Engineer: What surface of the target does this nanobody cover?

Analyst: The target is a heme-binding protein from Rhodobacterales. The binder covers a largely helical patch and its adjoining loops, where methionines, leucines, a valine and a phenylalanine lie beside two glutamines. Every structure and binding effect here is computed, not measured.

Engineer: The target sequence is: MQFEIAKALGEAALSQADQHQLPPLAIVILDAGGLIKFAATQDGAGSLRHPIALAKANAAIGMGMSTRQLYALFEQGVLPDRFATSISTVSTQGFAPQPGGELTRKAGVTLGSIGISGASSDQDEAVAIESLRNLGLAS

The starting nanobody is: EVQLVESGGGLVQPGGSLRLSCAASGGTSDINAMGWFRQAPGKEREFVAAIFWRVGYRAYADSVKGRFTISADNSKNTAYLQMNSLKPEDTAVYYCAKFNSRELFDWGQGTLVTVSS

Predicted structure:
Amino acid sequence: MQFEIAKALGEAALSQADQHQLPPLAIVILDAGGLIKFAATQDGAGSLRHPIALAKANAAIGMGMSTRQLYALFEQGVLPDRFATSISTVSTQGFAPQPGGELTRKAGVTLGSIGISGASSDQDEAVAIESLRNLGLAS
Amino acid sequence: EVQLVESGGGLVQPGGSLRLSCAASGGTSDINAMGWFRQAPGKEREFVAAIFWRVGYRAYADSVKGRFTISADNSKNTAYLQMNSLKPEDTAVYYCAKFNSRELFDWGQGTLVTVSS
Repeated sequence: MQFEIAKALGEAALSQADQHQLPPLAIVILDAGGLIKFAATQDGAGSLRHPIALAKANAAIGMGMSTRQLYALFEQGVLPDRFATSISTVSTQGFAPQPGGELTRKAGVTLGSIGISGASSDQDEAVAIESLRNLGLAS
Repeated sequence: EVQLVESGGGLVQPGGSLRLSCAASGGTSDINAMGWFRQAPGKEREFVAAIFWRVGYRAYADSVKGRFTISADNSKNTAYLQMNSLKPEDTAVYYCAKFNSRELFDWGQGTLVTVSS
């Protein structure tokens, strides 16, 4: 993931939040190796929004799937709760299997991930998906 | 996009063994998370087994632990389900599933396993 792509994606997500009058968001964008390429926290966001956004982005790139899909695996009993607990104990970037973490993909290649926290998980996800779509990073 | 083709189903006596295969083709992703679900007549589809080799983890339903083993060969884009000590209650259509970034699951067409005397 090039920095300029991560910057553009992060700014698109901030614009989506303003257009929809969402609560203050935190946004984290990781490259394919899990390194932070962009992070932003809107004024008034609580102290846990950045860590949760990072943990969503980390869960997505680490598992190779959206955190919506990951959430469904826990709901269906495919993954036990101890799986998430074990990762959370050893990962310095956390692990949040809740909607709002998405892979960034271009021409079938995974470039990294985006994580969003601050609104409902459904709203966090909608911002991520729409921002990816607007930049041609959804596939 | 991704196509999943199951094979290896059939009729077997109780206590017997079968090995199911699921070959993935199409799409652009590596096989990093695949699983098996099953559906008996008049019942809901239930989880059987999954493999997450990106993190080195295998999950099994309690009803099959110790009898079924999931594995994969990434060079062939194929997942396998070794089913040992089969029981009549294992009779079902077995579906391969791929866990994908865009849909909850991509599904195969299913392969019938019948365990009967």

Numbering runs sequentially along each chain, without an antibody scheme. The first round is R102L, in the binder's CDR3, where the arginine only grazes target A138. What would you anticipate for binding?

Analyst: Essentially no predicted change. The leucine finds no steady contact, so little seems to be lost or gained. The starting design stays.

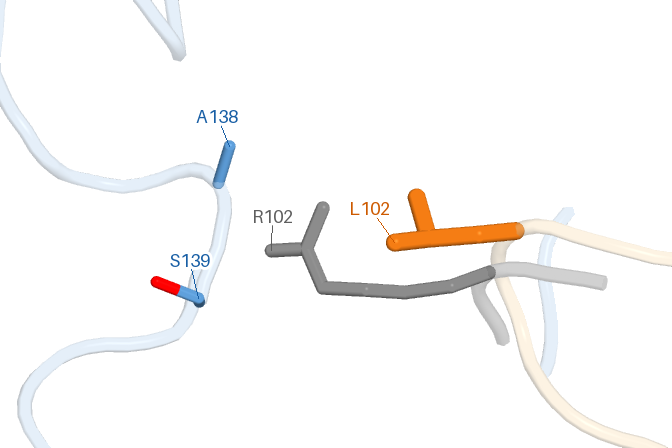
R102L near target A138 and S139, with the old side chain gray, the new one orange and target residues blue. In every panel, a dashed line is a polar contact in that particular model; only those that persist from model to model count as bonds in the text.

Engineer: Next come S101T and F105Y in CDR3. S101 brushes target M65, S66 and Q69, among others, while F105 rests on target L73 and Q76. How does the pair compare with the start?

Analyst: It is ahead in predicted binding and becomes the best design so far. T101 packs against target M65, and Y105 keeps the ring's contacts while adding a hydrogen bond to Q76. The extra methyl, the extra hydroxyl or both could be responsible.

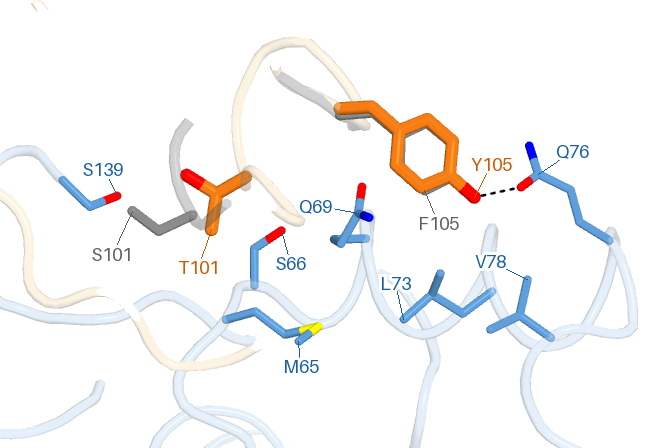
S101T and F105Y with target M65, Q69, L73 and Q76.

Engineer: Binder F99 lies against target M65, L73 and V78. Binder L104 contacts Q69 and A72, and its backbone hydrogen-bonds to Q69. True or false: F99R with L104F would cost binding.

Analyst: True, the predicted loss is large. R99 touches Q69 and L73, but F104 has no steady contact and binder Y105 leaves L73. A charge on a greasy patch may be costly, as may a bulky ring at 104.

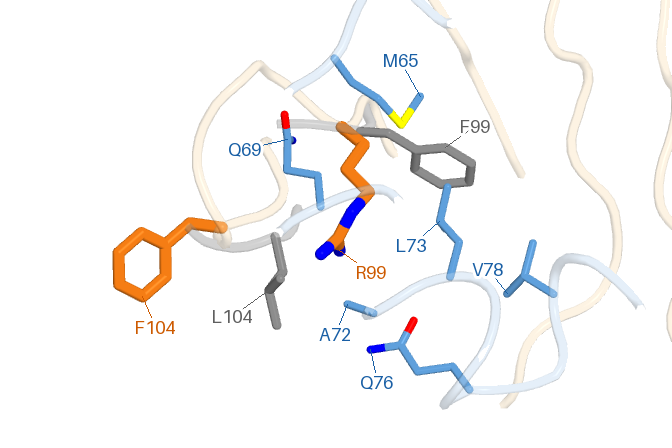
F99R and L104F with target M65, Q69, A72, L73 and V78.

Engineer: In CDR2, Y57 covers target L79, P80 and F83. What would you expect from Y57V?

Analyst: A decline in predicted binding. Valine keeps only F83. It is hydrophobic, but probably too short to span the surface that the ring covers.

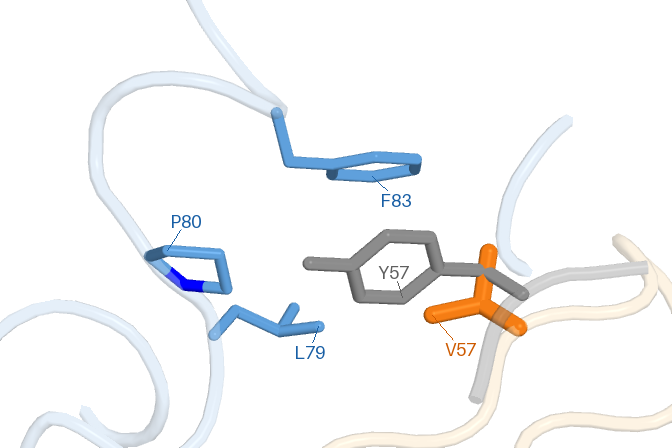
Y57V with target L79, P80 and F83.

Engineer: S29 in CDR1 has no steady target contact. How does S29E stack up against the best design so far?

Analyst: Roughly level in the prediction, so it is not kept. The glutamate just reaches target R105. Opposite charges attract, but such a glancing encounter probably adds little.

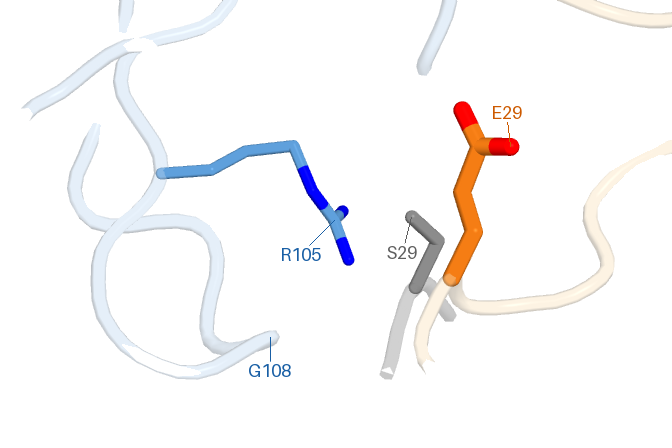
S29E near target R105 and G108.

Engineer: Binder R54, in CDR2, lies along target G62, M63 and G64, and Y57 has its three hydrophobic partners. True or false: R54N with Y57P would weaken binding.

Analyst: True. Predicted binding falls sharply, and the binder cannot be placed reliably. Proline removes the ring and constrains the backbone, a plausible cause, though the asparagine may contribute.

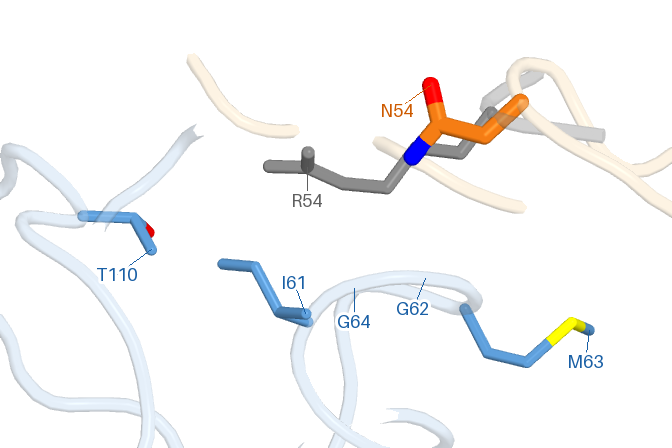
R54N beside target G62, M63 and G64.

Engineer: F52 in CDR2 touches target M63, M65, L73, V78 and L79, while R54 follows the G62 to G64 stretch. What happens with F52L and R54Y?

Analyst: A large predicted decline. L52 holds only L73 and L79, and Y54 sits on M63 and G64. Binder N32, V55 and Y105 also lose packing. Leucine may underfill the space at 52, but the tyrosine's effect cannot be separated.

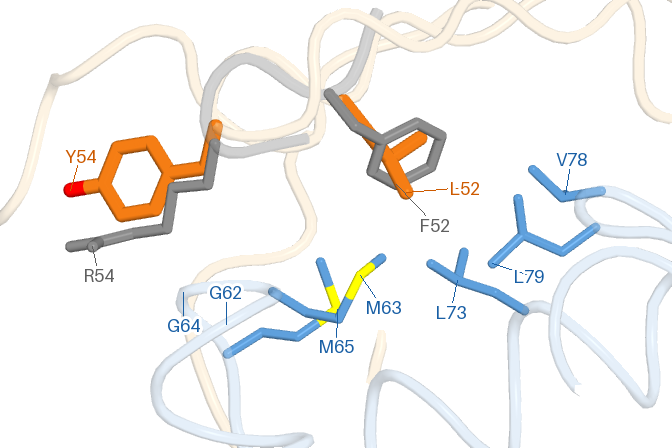
F52L and R54Y with target M63, G64, M65, L73, V78 and L79.

Engineer: N32 in CDR1 hydrogen-bonds to the backbone of target M63 and G64, and rests on G64. F52 occupies that hydrophobic cluster. Where does N32L with F52Y stand?

Analyst: Far behind in predicted binding, with no dependable pose. Leucine cannot make the asparagine's side-chain hydrogen bonds, and tyrosine may push a hydroxyl into nonpolar surroundings. Either could be enough.

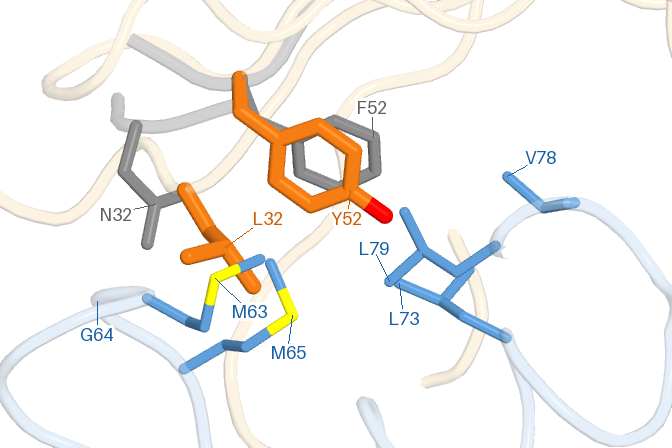
F52Y and N32L, laid onto the earlier design's pose, with target M63, G64, M65 and L73.

Engineer: T28 in CDR1 skims target R105 and G108, and Y57 covers L79, P80 and F83. True or false: T28E with Y57N would cost binding.

Analyst: True, by a wide predicted margin, and the binder's position becomes uncertain. Given the valine result, I suspect the small polar residue at 57, although T28E is not tested alone.

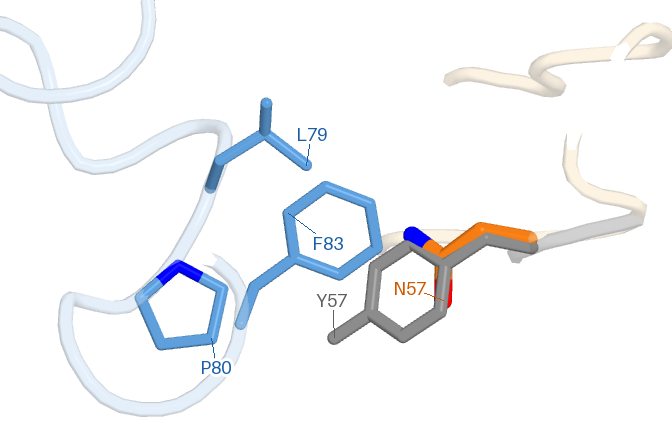
Y57N with target L79, P80 and F83.

Engineer: Now take R54F with L104N. The arginine runs along target G62 to G64, and the leucine sits on Q69 and A72. What do you anticipate?

Analyst: A steep decline in predicted binding. F54 touches only G64, binder N32 loses its hold on that glycine, and N104 has no steady contact. A ring at 54 may displace N32, while asparagine may be a poor substitute for leucine's nonpolar surface.

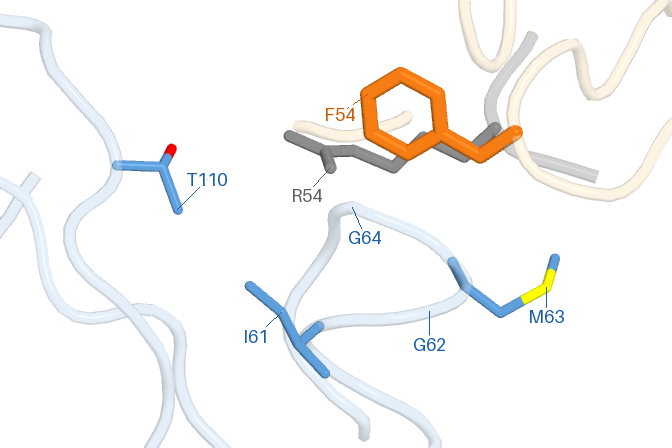
R54F beside target G62, M63 and G64.

Engineer: N100 in CDR3 makes only slight contact with target Q69 at this stage. How does N100T compare?

Analyst: Predicted binding is about level, and the edit is not kept. Threonine grazes Q69 just as lightly, suggesting that neither side chain contributes much here.

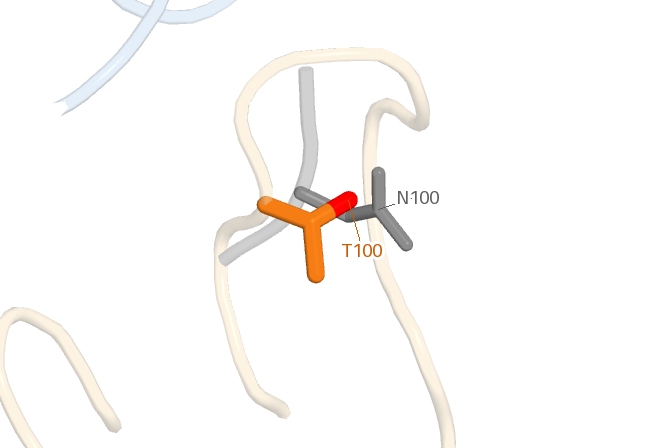
N100T, with no target residue close enough to be drawn.

Engineer: F52 sits among the target's methionines and leucines, and R54 against G62 to G64. True or false: F52N with R54T would lose binding.

Analyst: True. The predicted loss is large, and no convincing pose emerges. A small amide is unlikely to replace a ring in a hydrophobic cluster, though the threonine's share is unknown.

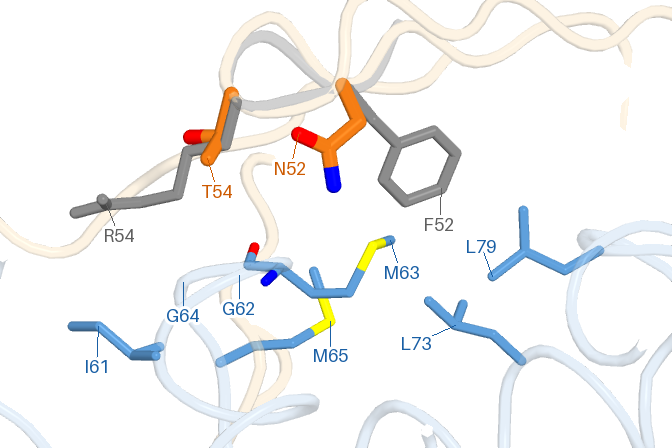
F52N and R54T, laid onto the earlier design's pose, with target G62, M63, M65, L73 and L79.

Engineer: Binder R102 currently has no steady contact, while L104 engages target Q69 and A72. What would R102L with L104D do?

Analyst: Predicted binding declines. L102 brushes target S66, R68 and E102, and D104 makes no steady contact. Since R102L alone was neutral in the starting design, the aspartate is the likelier cause. Like phenylalanine and asparagine, it fails to keep leucine's contacts.

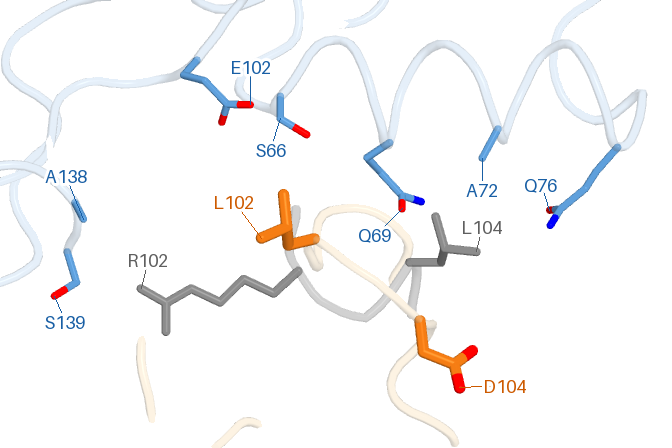
R102L and L104D with target S66, Q69, A72 and E102.

Engineer: How does R54L alone stack up, replacing the arginine that lies along target G62, M63 and G64?

Analyst: It is ahead in predicted binding and becomes the best design so far. L54 packs on M63. Elsewhere, binder T101 gains a backbone-to-backbone hydrogen bond with target S66, and binder R102 settles against target E102, though near the like-charged R68. A compact nonpolar side chain may suit the methionine and let the binder seat differently. The earlier edits at 54 all had partners, so they say little about this position alone.

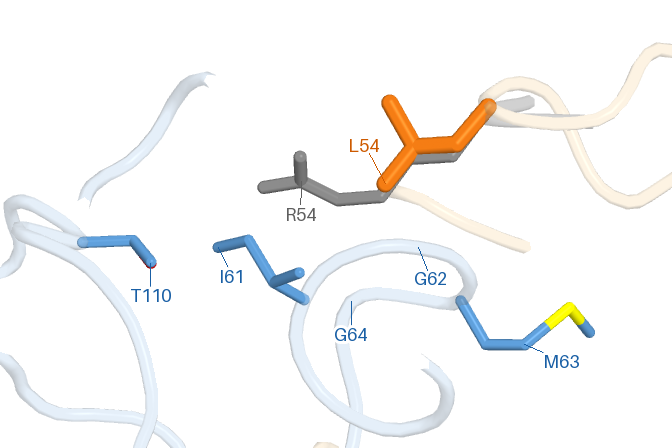
R54L beside target G62, M63 and G64.

Engineer: Binder R58 has no steady contact, and the backbone of binder E103 hydrogen-bonds to target Q69. True or false: R58L with E103R would cost binding.

Analyst: True, predicted binding drops. L58 makes no steady contact either, and R103 only grazes Q69. Binder S29 gains a hydrogen bond to target G108, but F99 leaves V78, and N100 and T101 lose backbone bonds to Q69 and S66. CDR3 seems to loosen, though which edit causes that is unclear.

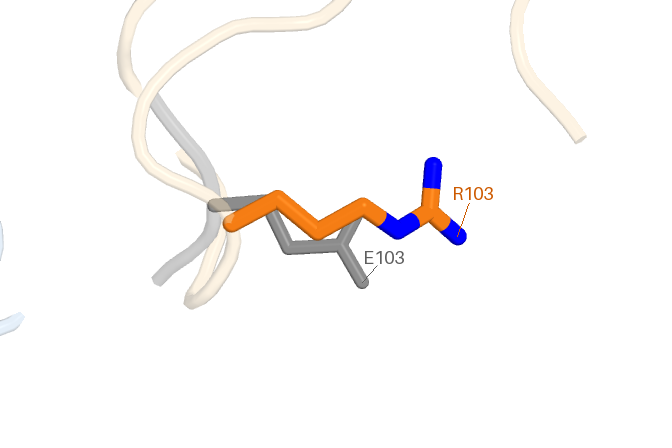
E103R, with no target residue close enough to be drawn.

Engineer: In the best design so far, binder N100 and E103 both hydrogen-bond to target Q69 through their backbones. What would you expect from N100S with E103R?

Analyst: A predicted decline. Both new residues merely brush Q69. Binder F99 picks up contact there, but L54 loses target M63 and R102 leaves target E102. Side chains can influence backbone bonds through loop shape, which may be what happens here.

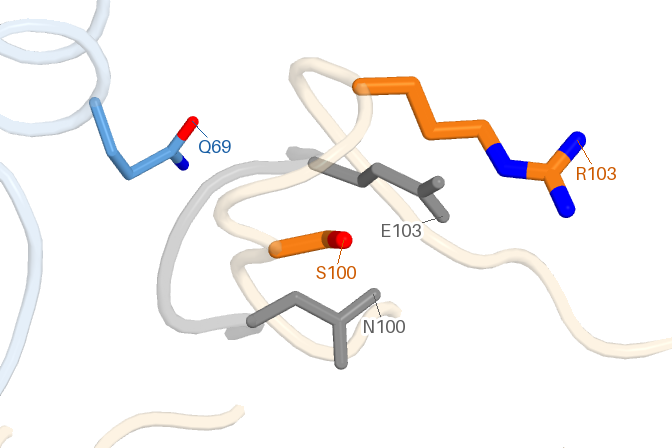
N100S and E103R near target Q69.

Engineer: Binder F99 rests on target L73 and V78, and E103 has its backbone bond to Q69. How does F99M with E103R compare?

Analyst: It comes out ahead in predicted binding and is kept. M99 retains L73 and V78 and adds a backbone hydrogen bond to Q69, while R103 has no steady contact. Binder T28 gains a backbone bond to target R105, and N100 packs on M65, although N100 and T101 lose their bonds to Q69 and S66. Flexible methionine may let the loop resettle. E103R also appears in two poorer variants, which points toward F99M, but neither edit is isolated.

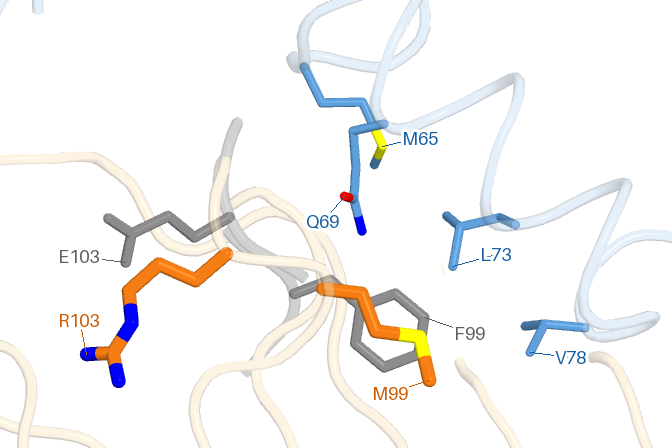
F99M and E103R with target M65, Q69, L73 and V78.

Engineer: Which design is best overall?

Analyst: That last one, carrying R54L, F99M, S101T, E103R and F105Y. Its predicted binding is far better than the start's, and its modelled interface is confident.

Its sequence is: EVQLVESGGGLVQPGGSLRLSCAASGGTSDINAMGWFRQAPGKEREFVAAIFWLVGYRAYADSVKGRFTISADNSKNTAYLQMNSLKPEDTAVYYCAKMNTRRLYDWGQGTLVTVSS

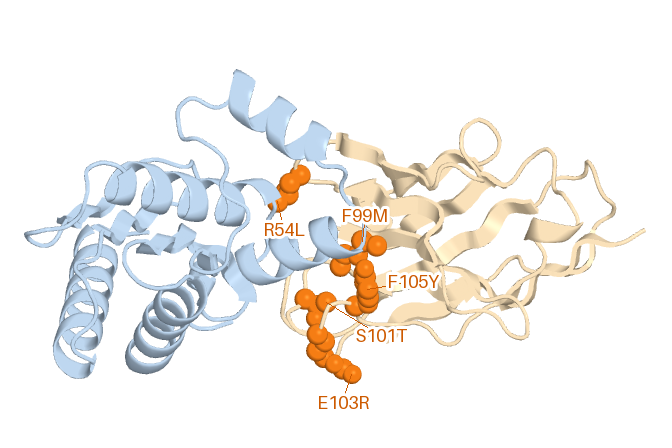
The final complex, with the target pale blue, the binder pale orange and the side chains that differ from the start as orange spheres.

Engineer: So what does this target want from a binder?

Analyst: The predictions favor hydrophobic cover of target M63, M65, L73, V78, L79 and F83. On the binder, that means phenylalanine at 52, a broad ring like tyrosine at 57, leucine at 54 and a nonpolar residue like methionine at 99, supported by F47, V55 and Y105. Leucine at 104 suits target A72.

They also favor hydrogen bonds from binder N32 to the backbone of target G64, and from the CDR3 backbone to target Q69. In the final model, binder R102 forms salt bridges with target E102 and E125, though their value is untested.

The predictions argue against shrinking 57 or replacing L104 with a polar or aromatic residue. Smaller or more polar residues at 52, a charge at 99 and loss of N32 also fare poorly, but the evidence for those comes only from paired edits.